Substitutions in a nanobody against a LysR family regulator

The target is a LysR family transcriptional regulator from Pseudomonadota, possibly a single domain of it: MLDLRRLRYFVALADELHFGRAAQRLHVAQPPLTRQIGLLEAELEFPLFQRTSRTVQLTTAGRRFLPFARAIVDDCVRAEDYARKLARGTAGS

The starting binder is a nanobody of 115 residues: QVQLQESGGGLVQPGGSLRLSCAASGSIARASKMGWYRQPPGKQREWVATIWSGGYIQYADSVKGRFAISRDNAKNTVYLQMNDLKPEDTAVYYCNAMKYNLESWGQGTQVTVSS

A model of the two together, with the target as the first chain:
């Protein structure tokens, strides 16, 4: 089953196209970010990013996978927000 | 613990060739993603090449056309054929393998290119 942390890391890197900025946005160090992206690629059995000395770019497969990853991450955020409203309604009494 | 064993390093003249091997065993056997990194003297470790179990391959720009990565899935072994070696290829070469929830590194093999 896909790991939500790895999907969040993938979406952040895809948005920033820069490991340093993505790591900063996620509040993690760069080595853990790099490792989790690599493990996601190993699970999917294809690269998500092209490796060059100058830029970070999505592969064709990465571009095609991104909408699914983004939808899952967005739905998780919406679910968490809704759960907080339920808890506040209960706790606010 | 030795789950990745590199071999094939050595001293070679510029323009020469070497073939590195890395055998995976134990929990990292049948890794879907295997590759090579190198650490030149006094520099940070840098990526060289990656191969997936399905045959997808990527190379660093500095080695394209000179190096060829391949794998034998039955032997759980990845190879790096290094041709037209240059002094800047001098480094410790490390094997890396990844599965869903596992990553492993080899101990490294020295490649020295000098006249």
């Amino acid at each position: 089953m896909l790991d939500l942390r790895r999907l969040r890391y993938f979406v952040a890197l895809a948005d920033e196209l820069h490991f340093g900025r993505a790591a900063q946005r996620l509040h993690v160090a760069q080595p853990p970010l790099t490792r989790q992206i690599g493990l996601l690629e190993a699970e999917l059995e294809f690269p998500l990013f092209q490796r060059t000395s100058r830029t970070v770019q999505l592969t064709t497969a990465g571009r095609r996978f991104l909408p699914f990853a983004r939808a899952i991450v967005d739905d998780c955020v919406r679910a968490e927000d809704y759960a907080r409203k339920l808890a506040r309604g209960t706790a606010g009494s | 613990q030795v789950q990745l064993q590199e071999s094939g390093g050595g001293l070679v003249q510029p323009g020469g060739s070497l073939r590195l091997s890395c055998a995976a065993s134990g929990s990292i056997a049948r890794a879907s993603k295997m590759g090579w990194y190198r650490q030149p003297p006094g520099k940070q470790r840098e990526w060289v090449a990656t191969i997936w179990s399905g045959g997808y391959i990527q190379y660093a720009d500095s080695v394209k056309g000179r190096f060829a990565i391949s794998r034998d899935n039955a032997k759980n072994t990845v190879y790096l054929q290094m041709n037209d070696l240059k002094p800047e290829d001098t480094a410790v070469y490390y094997c890396n393998a990844m599965k869903y929830n596992l990553e492993s590194w080899g101990q490294g093999t020295q490649v020295t290119v000098s006249s």

The site on the target includes Arg6, Arg35, Gly38, Leu39, Glu41, Ala42 and Glu43 in helices, Phe49 to Arg51 in a strand, and loop residues such as Glu45, Phe46 and Pro47. All substitutions are in the nanobody, which is numbered sequentially rather than by an antibody scheme. Every structure and outcome here is a computed prediction, untested by experiment.

Problem: How does the starting design respond to Tyr56Gly in CDR2 together with Glu103Val in CDR3?

Solution: The pair is predicted to destabilize the complex and is dropped. Tyr56 rests against target Pro47, and Glu103 forms a salt bridge with target Arg35. Glycine has no ring and valine no charge, but the variant cannot be placed reliably, and neither substitution can be singled out.

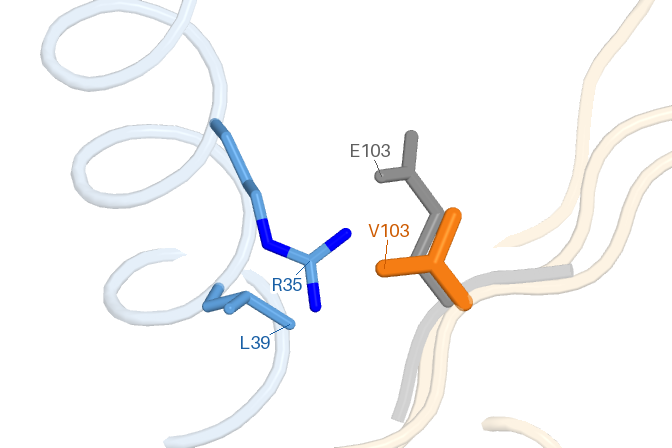
Glu103Val near target Arg35 and Leu39, with the old side chain gray, the new one orange and target residues blue. Each close-up shows one of several predicted models, with close polar atoms joined by dashes; some don't hold up in repeat predictions, and the text doesn't count them.

Problem: What does Met98Gln in CDR3 do to the starting design?

Solution: Predicted affinity falls, so Met98 stays. Methionine lies over target Gly38 and Leu39, a nonpolar patch that probably suits a polar amide less well. The variant's position on the target is too uncertain to confirm this.

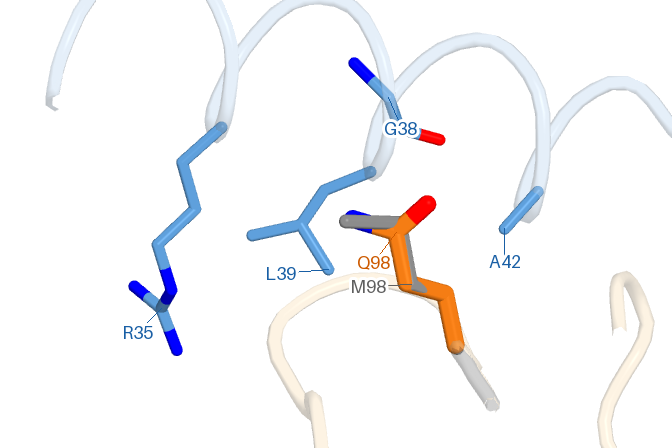
Met98Gln, overlaid on the earlier design's pose, with target Arg35, Gly38, Leu39 and Ala42.

Problem: How does the starting design fare with Trp52Met in CDR2?

Solution: This variant is a better predicted binder and becomes the best design so far. Methionine touches target Glu41, Glu45, Phe46 and Pro47, just as tryptophan does, so the contacts alone do not explain the gain. A smaller hydrophobic side chain may fit more comfortably.

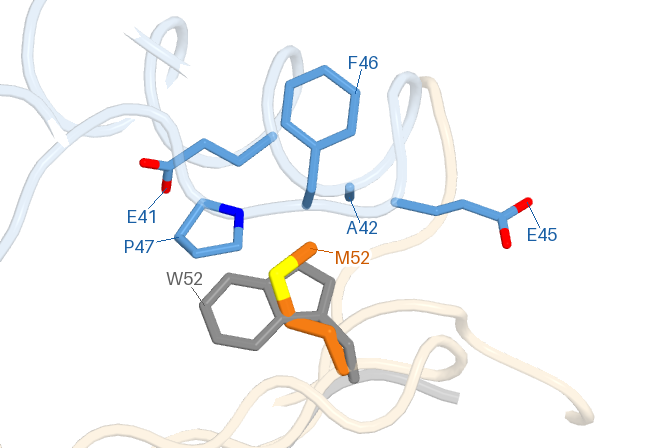
Trp52Met among target Glu41, Ala42, Glu45, Phe46 and Pro47.

Problem: With Met52 in place, what follows from Tyr100Lys in CDR3?

Solution: The substitution is expected to enhance affinity and is carried forward. The backbone hydrogen bond from position 100 to target Arg6 survives, while lysine lies along target Glu43 and forms a salt bridge with it. That charge pairing, which tyrosine cannot offer, is the likely benefit.

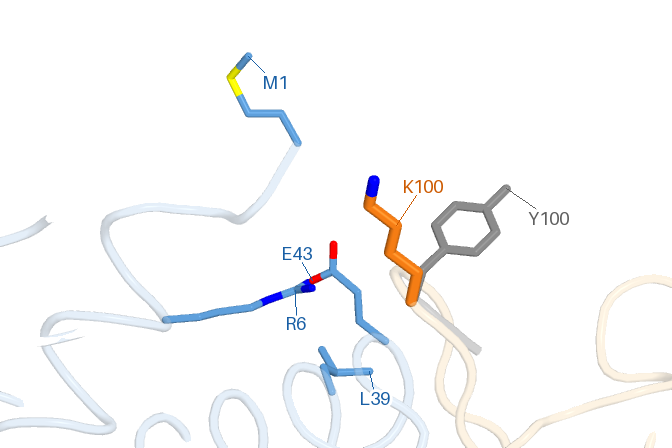
Tyr100Lys with target Met1, Arg6, Leu39 and Glu43.

Problem: What happens when the best design so far receives Asn101Val in CDR3?

Solution: Predicted affinity falls sharply, and Asn101 is retained. Asparagine hydrogen-bonds to target Arg6, whereas valine only grazes Arg6 and Leu39. The neighboring Lys100 also loses its contact and salt bridge with target Glu43, so a polar partner for Arg6 may help position this stretch of the loop.

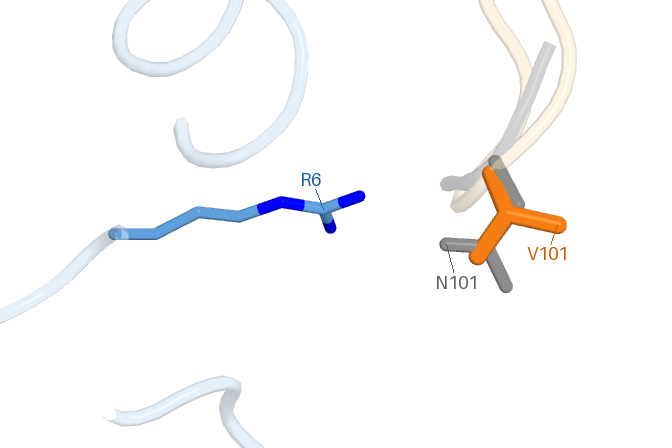
Asn101Val beside target Arg6.

Problem: What is the effect of Gly54Lys in CDR2?

Solution: It is predicted to stabilize the complex, and joins Met52 and Lys100 in the best design so far. Glycine makes no consistent contact, but lysine reaches target Glu45 and forms a salt bridge. This apparently outweighs the losses nearby: binder Ser32 no longer touches Glu45, binder Ser53 loses its hydrogen bond to it, and Met52 leaves target Glu41.

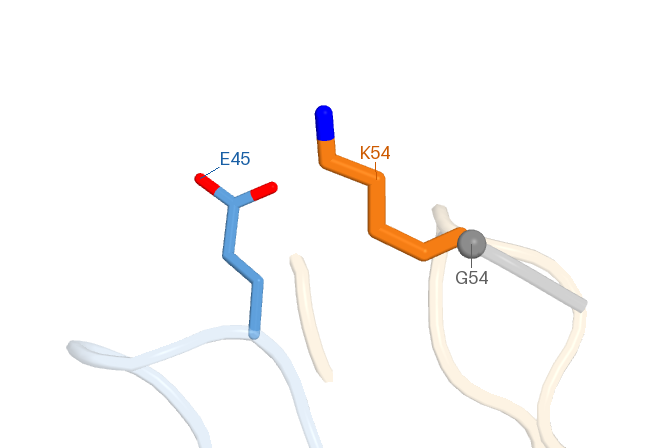
Gly54Lys beside target Glu45.

Problem: How does Ser32Glu in CDR1 compare with the best design so far?

Solution: Predicted affinity is about the same, and Ser32 stays. Serine's hydrogen bond to the backbone of target Ala42 gives way to contact with Ala42 and Glu45, while binder Lys33 and Met52 gain contact with target Glu41. The lost bond and the negative charge placed near Glu45 may cancel those gains.

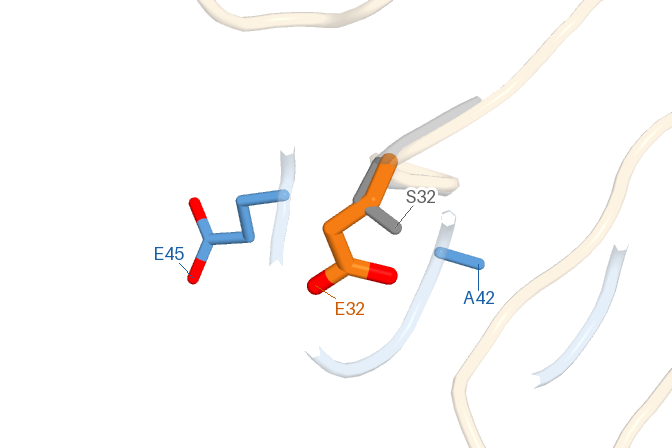
Ser32Glu with target Ala42 and Glu45.

Problem: What does Gln58Phe in CDR2 do?

Solution: It gives a poorer predicted binder and is set aside. Glutamine touches target Pro47 and hydrogen-bonds to the backbone of target Phe49. Phenylalanine keeps Pro47 and adds target Gln50, and Met52 regains target Glu41, but the ring cannot make the hydrogen bond. That bond to the strand seems worth more than the added contact.

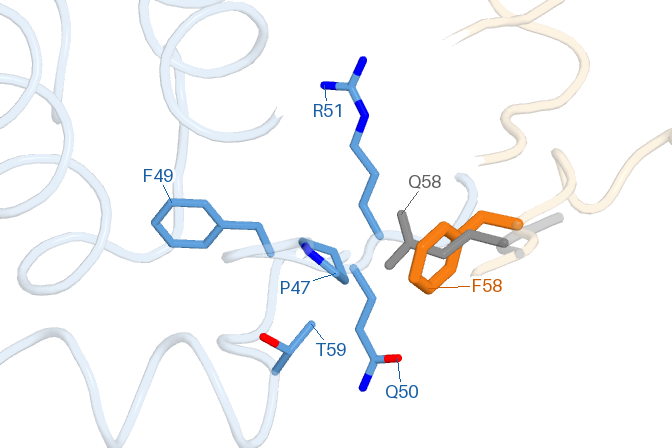
Gln58Phe with target Pro47, Phe49, Gln50, Arg51 and Thr59.

Problem: How does the best design so far respond to Lys54Val in CDR2?

Solution: The substitution is expected to reduce affinity, so Lys54 remains. Short, uncharged valine only brushes target Glu45, and the salt bridge disappears. Ser32 regains contact with Glu45, but Met52 loses target Pro47 and Met98 loses target Arg35. Lysine outperforms both glycine and valine, which suggests that reach and positive charge matter here.

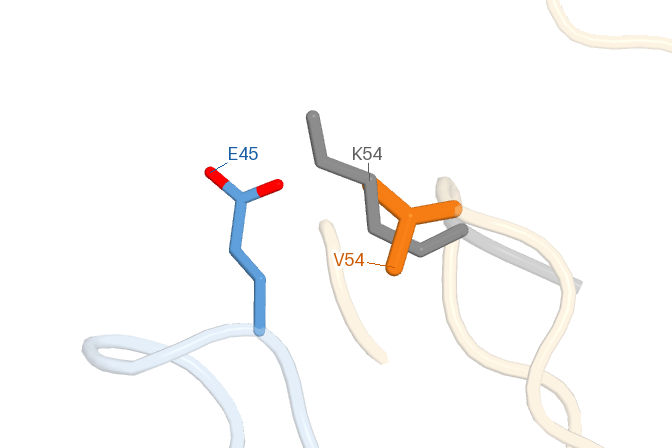
Lys54Val beside target Glu45.

Problem: What comes of Ser53Ile in CDR2?

Solution: Predicted affinity hardly moves, and the serine is kept. Isoleucine sits against target Glu45, which serine only skims in this design. Ser32 gains contact with target Ala42, while Met52 loses target Pro47. The exchange appears even, perhaps because a hydrocarbon offers little to a charged partner.

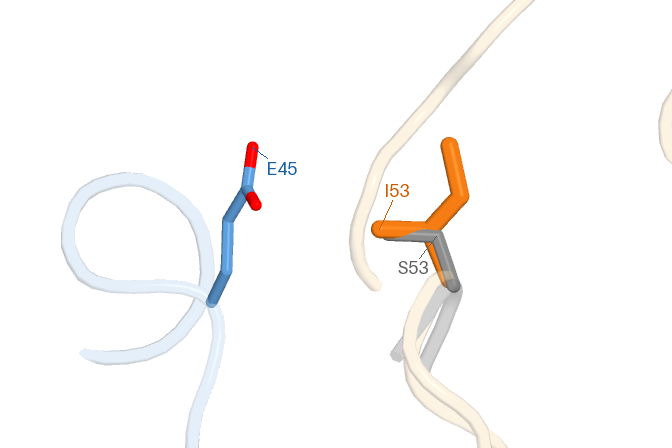
Ser53Ile beside target Glu45.

Problem: How does the design fare with Tyr59Trp in CDR2?

Solution: The variant is neither a better nor a poorer predicted binder, and Tyr59 stays. Either ring makes only glancing contact with target Arg51, so the position probably lies too far toward the rim for a larger ring to help.

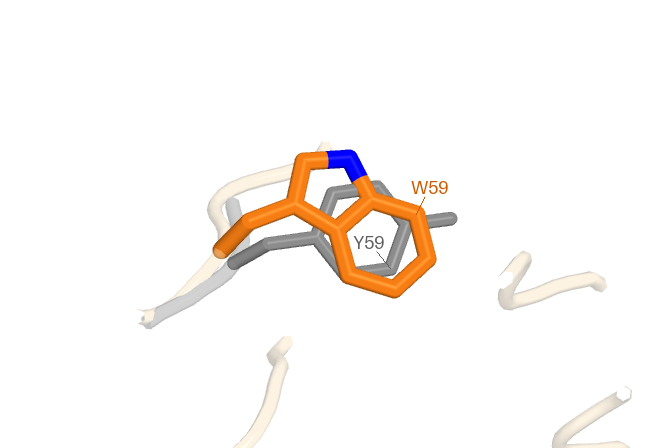
Tyr59Trp, with no target residue close enough to be drawn.

Problem: What is the effect of Lys33Met in CDR1?

Solution: It is predicted to destabilize the complex and is not adopted. Lysine forms a salt bridge with target Glu41 and touches Ala42, although it sits near the like charge of target Arg51. Methionine removes that repulsion and contacts target Gly38 and Ala42, but gives up the salt bridge, which seems the more important interaction.

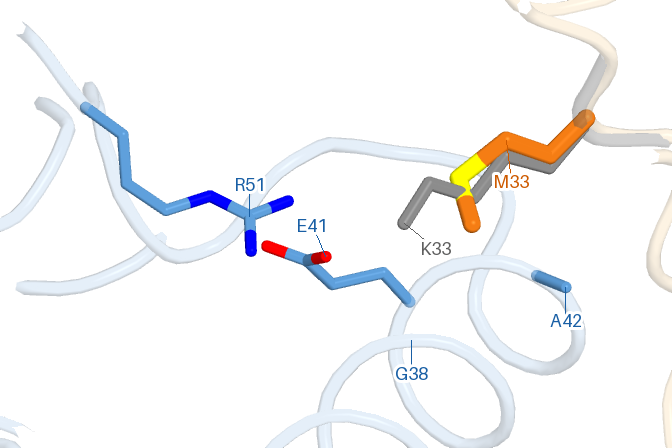
Lys33Met with target Gly38, Glu41, Ala42 and Arg51.

Problem: What does Glu103Leu in CDR3 do to the best design so far?

Solution: Predicted affinity falls, and Glu103 is retained. Leucine still lies against target Arg35 but cannot form the salt bridge, and Met98 loses its own contact with Arg35. Unlike the earlier valine variant, this one changes position 103 alone, and it suggests that the negative charge is useful.

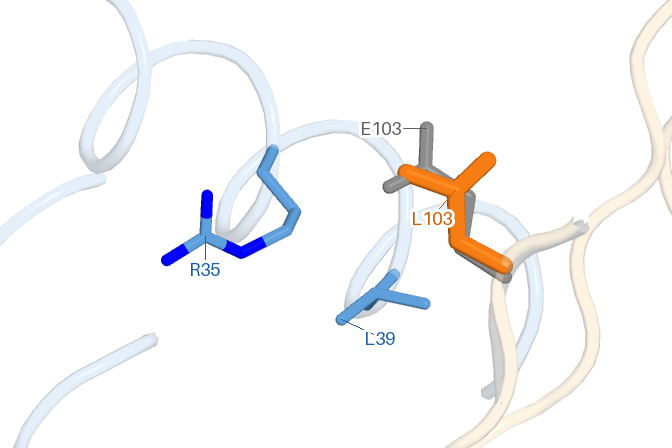
Glu103Leu with target Arg35 and Leu39.

Problem: What happens with Met52Phe in CDR2 together with Asn101Asp in CDR3?

Solution: The pair is expected to enhance affinity, and both enter the best design so far. Phenylalanine keeps methionine's contacts with target Glu45, Phe46 and Pro47 and recovers Glu41. Aspartate turns the hydrogen bond with target Arg6 into a salt bridge, while Met98 loses contact with target Arg35. Either substitution could supply the gain, since neither is tested alone.

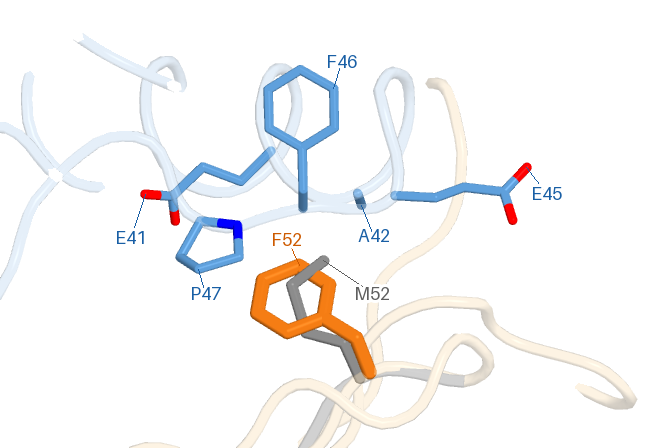
Met52Phe among target Glu41, Ala42, Glu45, Phe46 and Pro47.

Problem: With Phe52 and Asp101 in place, what follows from Lys99Arg in CDR3?

Solution: Predicted affinity is essentially unchanged, so Lys99 stays. Both side chains are positive, and both only graze target Leu39 and Ala42, which presumably leaves little to distinguish them.

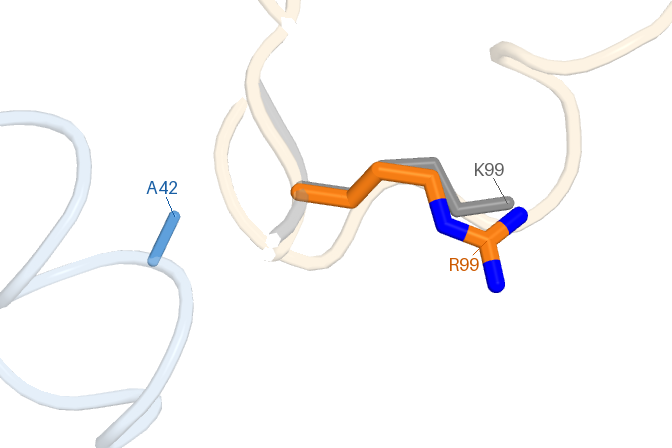
Lys99Arg near target Ala42.

Problem: How does Lys33Ile in CDR1 compare with the best design so far?

Solution: This variant is a poorer predicted binder, and Lys33 is kept. Isoleucine touches target Glu41 and Ala42 but forms no salt bridge. Ser32 gains contact with Ala42, while Gln58 loses target Pro47. As with methionine, nonpolar contact and relief from target Arg51 seem not to repay the lost charge pair.

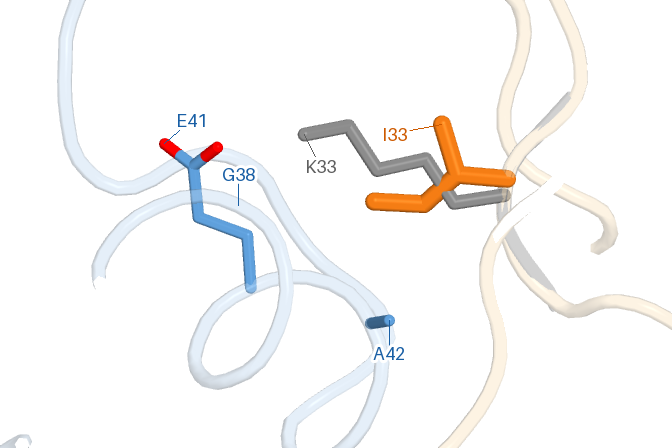
Lys33Ile with target Gly38, Glu41 and Ala42.

The best design overall carries Trp52Phe, Gly54Lys, Tyr100Lys and Asn101Asp. It is a far better predicted binder than the start, and its interface is modelled with confidence. Its sequence is: QVQLQESGGGLVQPGGSLRLSCAASGSIARASKMGWYRQPPGKQREWVATIFSKGYIQYADSVKGRFAISRDNAKNTVYLQMNDLKPEDTAVYYCNAMKKDLESWGQGTQVTVSS

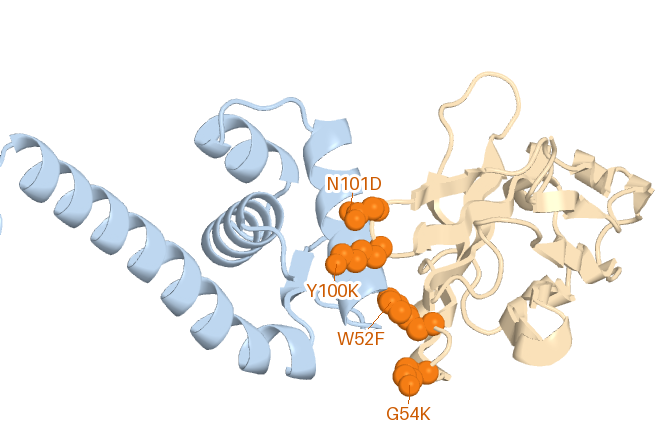
The whole final complex, with the target pale blue, the binder pale orange and the side chains that differ from the start as orange spheres.

Against this target, the predictions favor matched charges. Lysines at binder positions 33, 54 and 100 pair with target Glu41, Glu45 and Glu43, respectively. Binder Glu103 pairs with target Arg35, and position 101 needs a polar partner for target Arg6, which is aspartate in the final design.

They also favor hydrophobic side chains at binder position 98, where methionine covers target Gly38 and Leu39, and at 52, beside target Phe46 and Pro47. There methionine is preferred to tryptophan, and phenylalanine does well in combination with Asp101. Binder Gln58 supplies a hydrogen bond to the backbone of target Phe49. In the final model, binder Tyr56 also rests on target Phe46 and Pro47, framework Trp47 meets target Arg51, and framework Asp61 hydrogen-bonds to target Ser53, though none is tested alone.

The main thing to avoid is trading a salt bridge or hydrogen bond for nonpolar contact at binder positions 33, 54, 58, 101 or 103, where each such trade lowers predicted affinity. Glutamine at 98 is also disfavored, while the substitutions tried at 32, 53, 59 and 99 make little predicted difference.